The starting design was a 76-residue minibinder that laid its first strand alongside a strand of the target, bacterial gluconate 5-dehydrogenase, and rested its second helix on a neighboring hydrophobic surface.

Target sequence: MLERTLFNLDCRHALVTGSSQGAGLAIAEGLASYGASVTLNGRDPAKLEAARRGLEPAGAKVNAAAFDVTDAKAAEDGVRLIEERFGPIDILINNAGMQFRSPLDKFPLEKWDELLRTNISSVFYVSQPIARQMIERGRGKIINIASVQSELARPGIAPYTATKGAVKNV

Starting binder: MELFIVEAQDFDKNGIEYYLFSFVGDKVYVYKFESDDEDEKNPTYKEVDADSVSDSESLAIFIIIFLAKGIKLFSR

This is the structural model for those sequences.
Amino acid sequence: MLERTLFNLDCRHALVTGSSQGAGLAIAEGLASYGASVTLNGRDPAKLEAARRGLEPAGAKVNAAAFDVTDAKAAEDGVRLIEERFGPIDILINNAGMQFRSPLDKFPLEKWDELLRTNISSVFYVSQPIARQMIERGRGKIINIASVQSELARPGIAPYTATKGAVKNV
Amino acid sequence: MELFIVEAQDFDKNGIEYYLFSFVGDKVYVYKFESDDEDEKNPTYKEVDADSVSDSESLAIFIIIFLAKGIKLFSR
């Protein structure tokens, strides 16, 4: 059983990519409920602002930063703006990504390429500028979320495994 | 049984620590990256006691993520 000190994120700033809805928004809400200030991210500014407003009544300190994580310049500029406006990013949750289900023998190559861009390139584009600051400060955490479909119970079929290997070698 | 994996990098003044969290059912298994040398010819993740990282912000963050994904995935 964990104590309250493990759930205290006071004075921490978290960025959650792909957090205008779904699991990313739930993660952002959870982090805020334990004291973190949280910056939401998504491509659609109106959807992102609606999500931010939805969290305000609970007293959460929530910001919004609209940019496309698959665009390297937009990600670099977006990270810089977040840190200028809302302070250093202490916790990065790389949640933005796509899933596409297809049997391996029928997996469309264009969907494979899109999945790699969204799941690998976006992680690198957002993480690199943040990691440089975390290294300099000597503090920070970067969390990469994987989703393994339960119906794909065999090892070696998950496209995310190949994605993770490529990121590790970068 | 669902398999859910989170990779974490934890930065401090002495360098970067790499962790792998494997969620199987309602249990979490924690692995720490161990490199044999600077060339990393045979790097491995070794299981560590989850209680040994109980004061880590990483463990708290992962519990939050696990709960959030379980709720949202089911309600989708």

Binder I5, E7, Q9 and F11 made backbone hydrogen bonds along target G140 to A146, while binder D10 formed a salt bridge with target K141. From the helix, binder I61, F62, I64 and I65 covered target I27, L31, Y34, I91 and I143. All structures and binding effects here were computed, not measured, and reflect how a structure prediction model judged the interface.

## Step 1: I61Y

I61Y was predicted to be harmful. Binder I61, in the second helix, had nestled against target I91 and I143, whereas the tyrosine variant could not be placed reliably. A large, polar-tipped ring probably fitted poorly among these aliphatic side chains. The starting design remained the current lead.

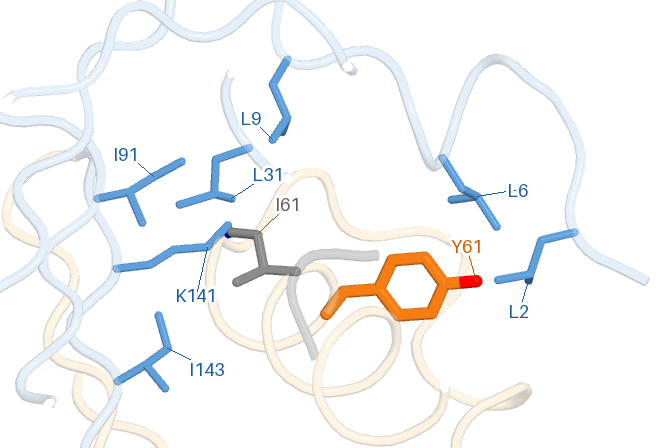
I61Y laid onto the earlier pose near target I91 and I143, with the old side chain gray, the new one orange and target residues blue. Here and below, any dashes link polar atoms that lie close in one sampled model; some don't hold up in repeat predictions, and the text doesn't count them.

## Step 2: Q9I + D12K

With Q9I + D12K, predicted binding was stronger. Binder position 9 kept its backbone bond to target I142 and added side-chain packing there, as suits a nonpolar, strand-favoring isoleucine. Position 12 only grazed target G138 either way, and binder F4 lost target A146. The new packing may explain the gain, but the changes were not separated. Both entered the current lead.

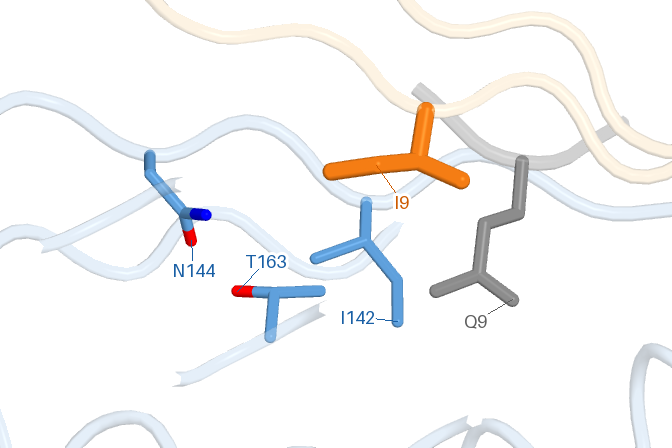
Q9I beside target I142, N144 and T163.

## Step 3: E7Q + I9V

E7Q + I9V was predicted to be harmless and was not adopted. Binder Q7 preserved glutamate's hydrogen bonds to target N144, suggesting that the charge was dispensable. The shorter V9 retained the backbone bond to target I142 but lost the packing.

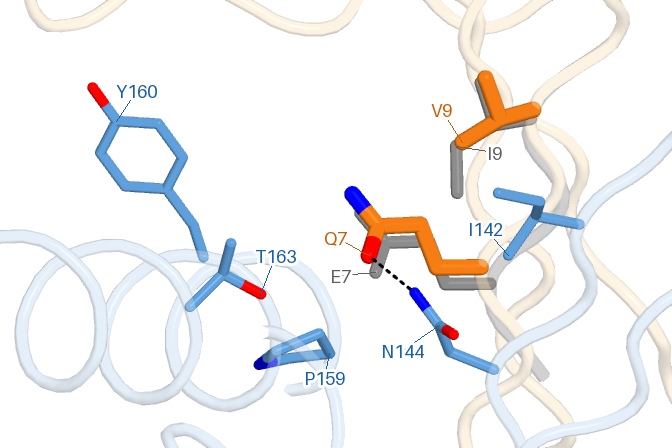
E7Q and I9V near target I142 and N144.

## Step 4: K13L + F74L

K13L + F74L underperformed in silico and was dropped. In the loop after the first strand, binder L13 held target G138 as lysine had. Position 74, in the third helix, had no stable target contact with either residue. The contacts did not explain the loss.

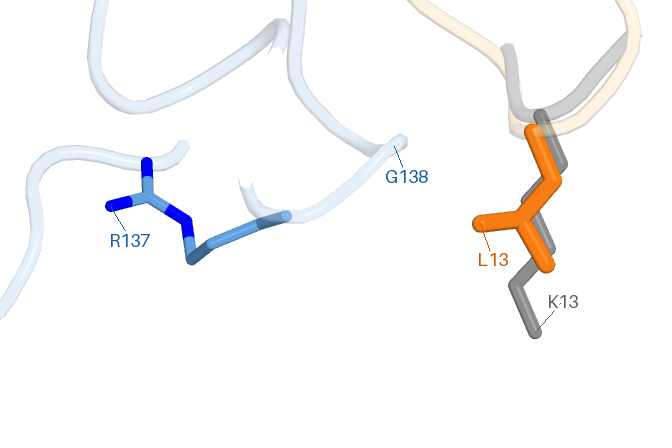
K13L beside target R137 and G138.

## Step 5: I9M + I63S

Predicted binding was about level after I9M + I63S, so the current lead stood. Binder M9 kept the backbone bond, but its longer side chain lay against target T163 and V167 instead of I142. Helix position 63 made no lasting contact before or after. Binder E7 gained target P159, while binder E57 lost a salt bridge to target K141.

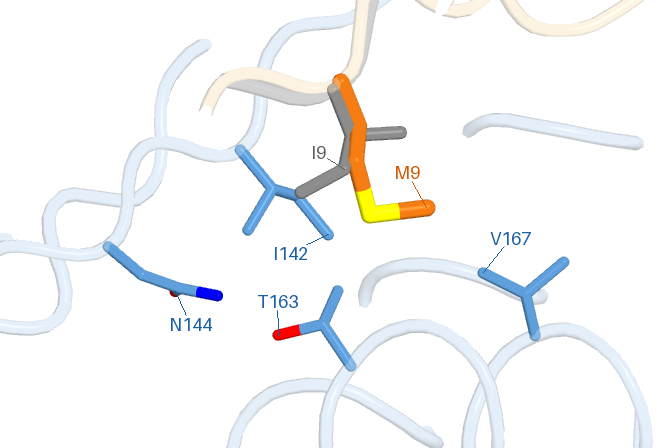
I9M among target I142, T163 and V167.

## Step 6: L3M + D10Q

L3M + D10Q was comparable by the score and was not kept. The binder took a different pose, with loop position 3 moving from target A153 to F124. Neutral Q10 gave up aspartate's salt bridge to target K141, with no evident net cost.

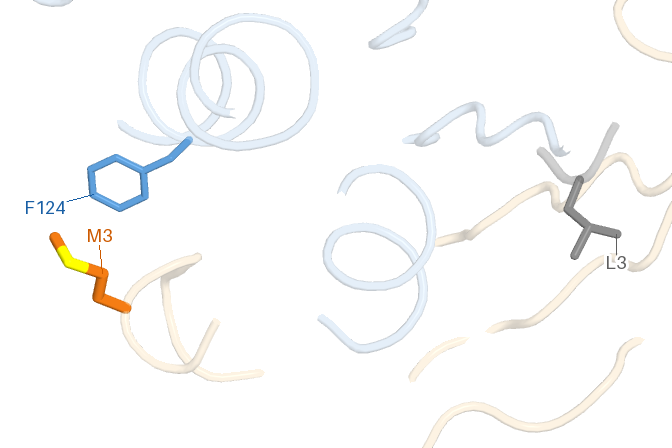
L3M near target F124, with the old binder laid onto the new pose.

## Step 7: I5M + D10S

I5M + D10S made little difference in silico, leaving the current lead in place. Binder I5 had only skimmed the target in that design; M5 made a backbone bond to target A146 and reached V148 and P155. Binder S10 replaced the salt bridge to target K141 with a hydrogen bond and packing, and binder L3 lost target A153. Gains and losses may have cancelled.

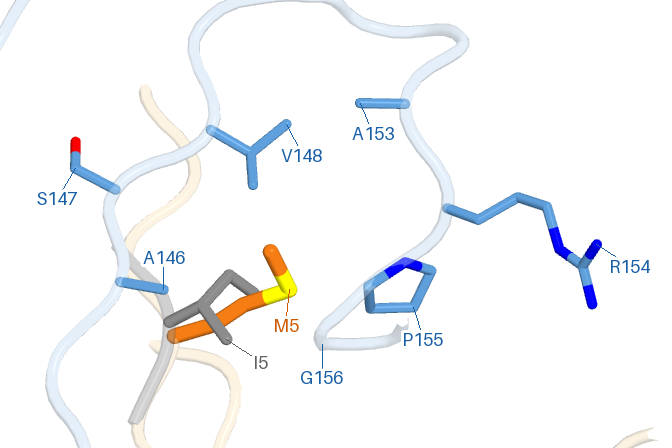
I5M near target A146, V148 and P155.

## Step 8: E2K

E2K was predicted to be harmless and was set aside. Reversing the charge removed this binder loop's salt bridge to target R101, and the lysine settled against target Q149. Binder L3 and S58 also lost contacts, to target A153 and K141. The terminal salt bridge apparently contributed little.

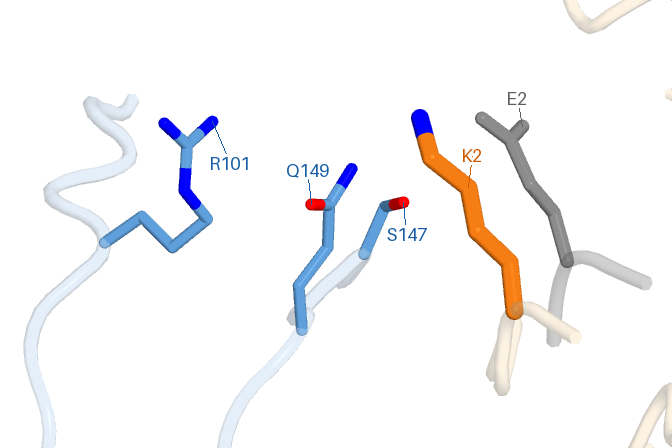
E2K near target R101 and Q149.

## Step 9: E7Y

E7Y left predicted binding essentially unchanged and was not retained. Binder Y7 kept the backbone bond to target N144, trading the additional hydrogen bond for ring packing against target A146 and A162. This strand position seemed to accept either polar or aromatic contact.

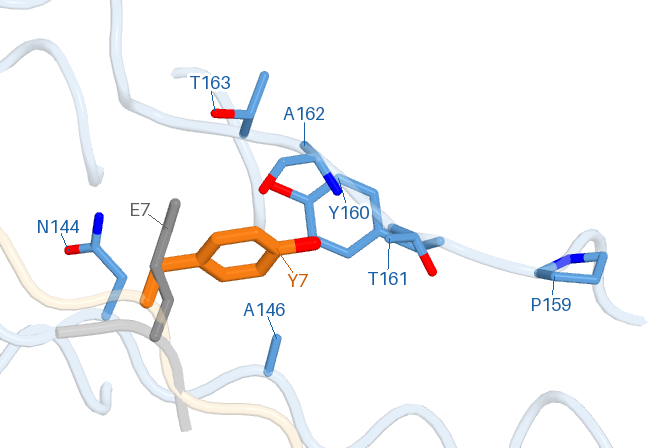
E7Y near target N144, A146 and A162.

## Step 10: I64D

I64D outperformed the current lead in silico and replaced it. Binder I64 had touched target I27, G30, L31 and Y34; the aspartate instead formed a salt bridge with target R4. The pose shifted, bringing binder E57 against target F7 and binder S58 against target I91, while binder F4 lost target I145 and binder D55 lost a salt bridge to target K141. The benefit plausibly came from both the new charge pair and the reseated helix.

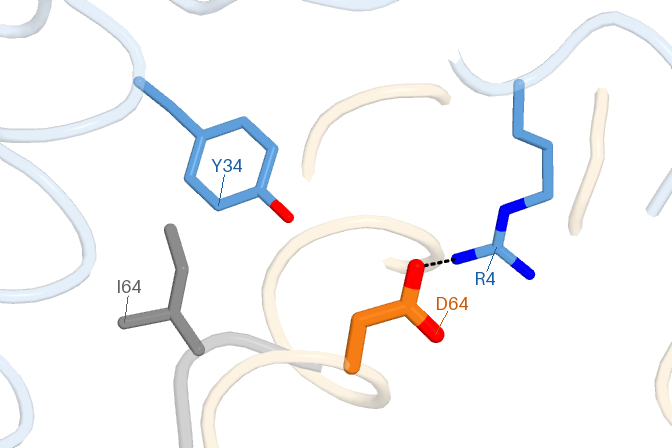
I64D near target R4 and Y34, with the old binder laid onto the new pose.

## Step 11: L3E + F11I

L3E + F11I was superior by the score, and both were carried forward. Binder position 3 left target A153 and merely brushed Q149. At strand position 11, the smaller isoleucine kept target M134, I135 and the backbone bond to G140, but relinquished A131, R139 and I142. Fewer contacts did not obviously explain a gain, and neither change could be credited alone.

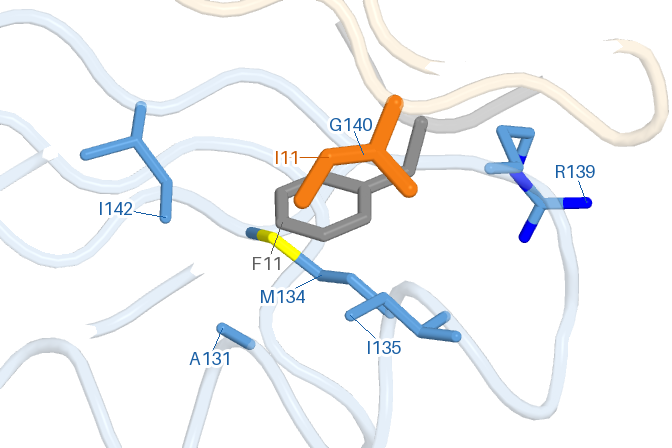
F11I beside target M134, I135 and G140.

## Step 12: S22Y + A68L

For S22Y + A68L, predicted binding was weaker, and the pair was rejected. Neither binder position, in the second strand and second helix respectively, held the target before or after. The pose nevertheless moved: binder Y18 and Y45 gained target Y160, but binder F62 lost target I27 and binder K69 lost its salt bridge to target E29. The added bulk may have displaced the helix indirectly.

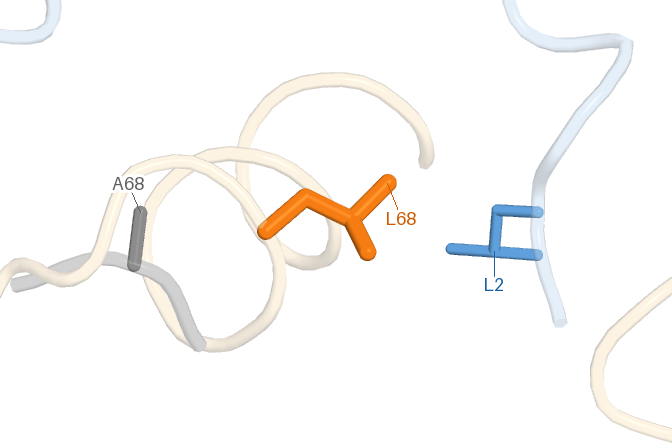
A68L near target L2.

## Step 13: K72A

K72A was predicted to be harmless, and the current lead stayed. Neither side chain at this third-helix position engaged the target, consistent with the lack of effect.

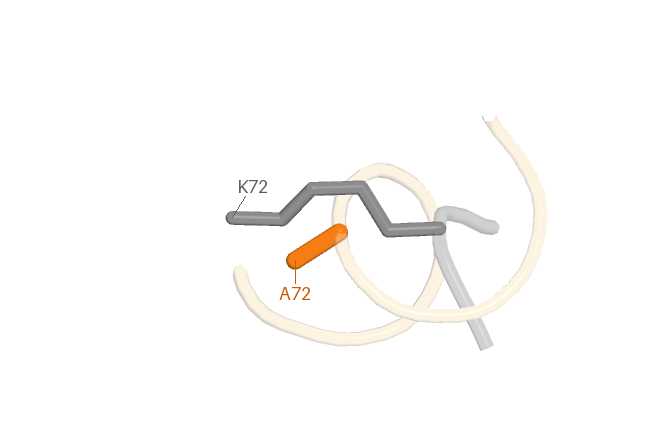
K72A, with no target residue close enough to be drawn.

## Step 14: S35Y + E40D + L73K + F74L

S35Y + E40D + L73K + F74L was predicted to be helpful and became the current lead. Binder positions 35 and 40 stayed off the interface. In the third helix, K73 gave up leucine's contact with target A23, while L74 kept A23 but lost target I145. Binder F4 regained I145, and binder K69 added packing against target E29 and G30. That redistribution may have helped, though no individual change was isolated.

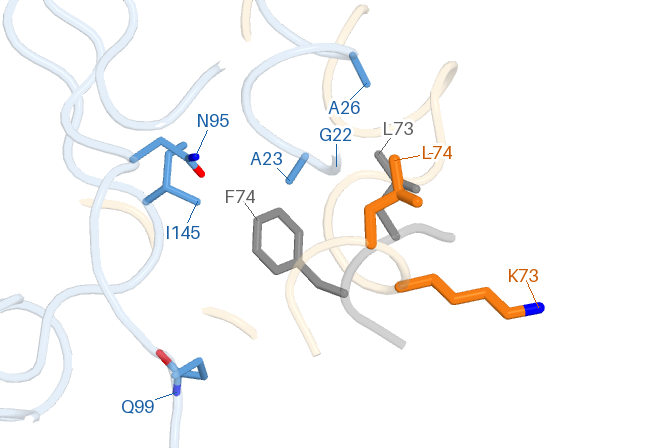
F74L and L73K near target A23 and I145.

## Step 15: S22Y + A68L

Applied to the updated lead, S22Y + A68L was inferior by the score and was discarded. Both positions again lacked stable target contacts, and the pose shifted. Binder I5 gained target A146 and V148, but binder F4 lost target I145 and binder K69 lost target A26 and E29, again suggesting a disturbed helix.

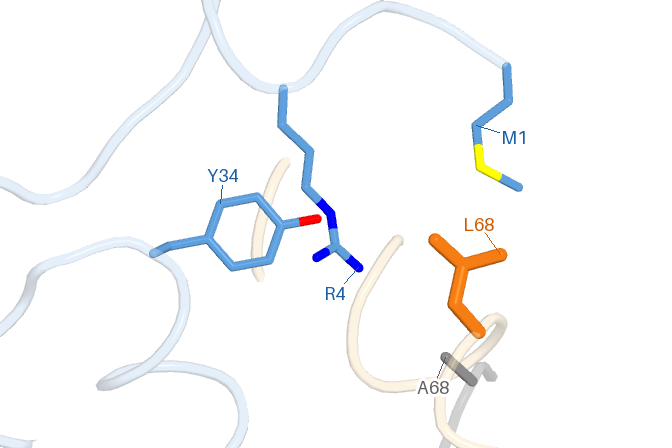
A68L near target M1, R4 and Y34.

## Step 16: A8Y + A68L

A8Y + A68L underperformed by a wide margin in silico and was not kept. Binder A8 had scarcely reached the target strand, whereas Y8 pressed against target K141 and I143; binder L68 just grazed target R4. In the shifted pose, despite new contacts elsewhere, binder V6, K13 and I16 lost target I145, G138 and I135 respectively. The ring may have wedged the strands out of position, although A68L could share the blame.

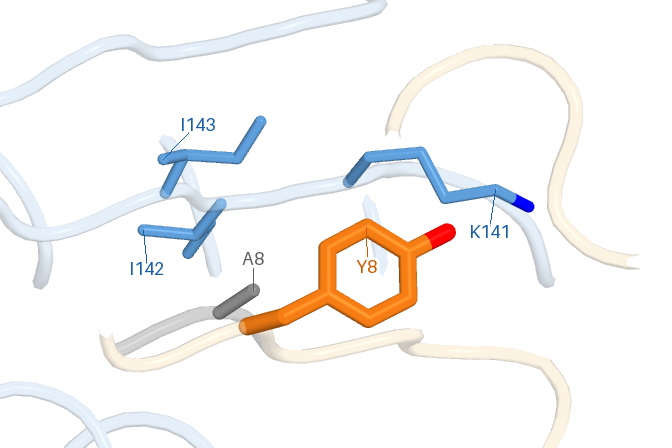
A8Y beside target K141, I142 and I143.

## Step 17: F4L + L20M

F4L + L20M was predicted to be harmful and was dropped. Binder F4 had rested on target I145, but the smaller leucine only skimmed A146. Second-strand position 20 stayed clear of the target. As the pose moved, binder D64 lost its salt bridge to target R4 and binder K69 lost target A26 and E29. The aromatic ring may have steadied the whole arrangement.

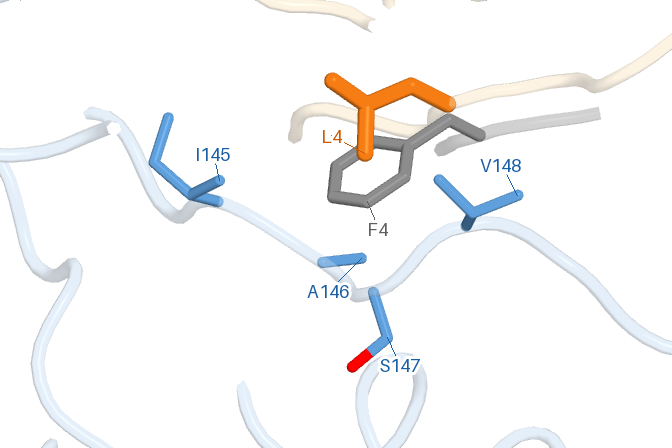
F4L near target I145 and A146.

## The final design and the target's preferences

The best design came from step 14 and carried L3E + Q9I + F11I + D12K + S35Y + E40D + I64D + L73K + F74L. Its interface was confidently modelled, and its predicted binding was far stronger than that of the start.

Final binder: MEEFIVEAIDIKKNGIEYYLFSFVGDKVYVYKFEYDDEDDKNPTYKEVDADSVSDSESLAIFIDIFLAKGIKKLSR

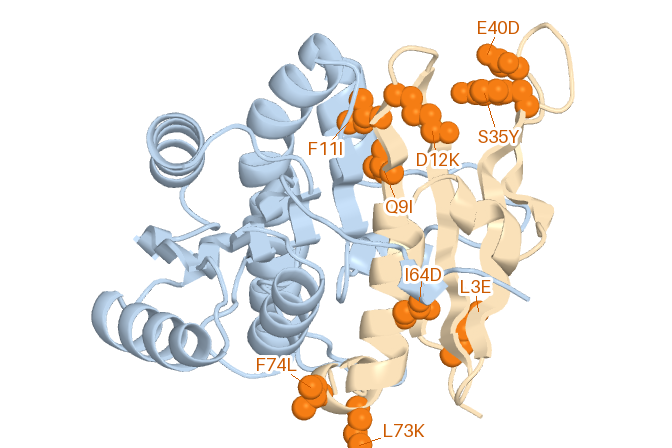
The final complex, with the target pale blue, the binder pale orange and side chains that differ from the start as orange spheres.

The predictions favored backbone pairing from binder positions 7, 9, 11 and 13 to target N144, I142, G140 and G138. Side chains there had some latitude: position 7 accepted glutamate, glutamine or tyrosine, and position 9 accepted isoleucine, valine or methionine. Nonpolar residues flanked this pairing, with binder F4 and V6 on target I145 and binder I11 and I16 on target I135.

Along the second helix, the favored arrangement placed hydrophobic binder I61, F62 and I65 over target F7, L9, I27, L31, Y34 and I143. Complementary charges bordered them, an acid at binder 64 for target R4 and a base at binder 69 for target E29. The salt bridge from binder D10 to target K141 appeared more expendable.

The predictions argued against tyrosine at binder 61 and, less certainly because the changes came in pairs, against enlarging A8, S22 or A68, shrinking F4, or putting leucine at 13.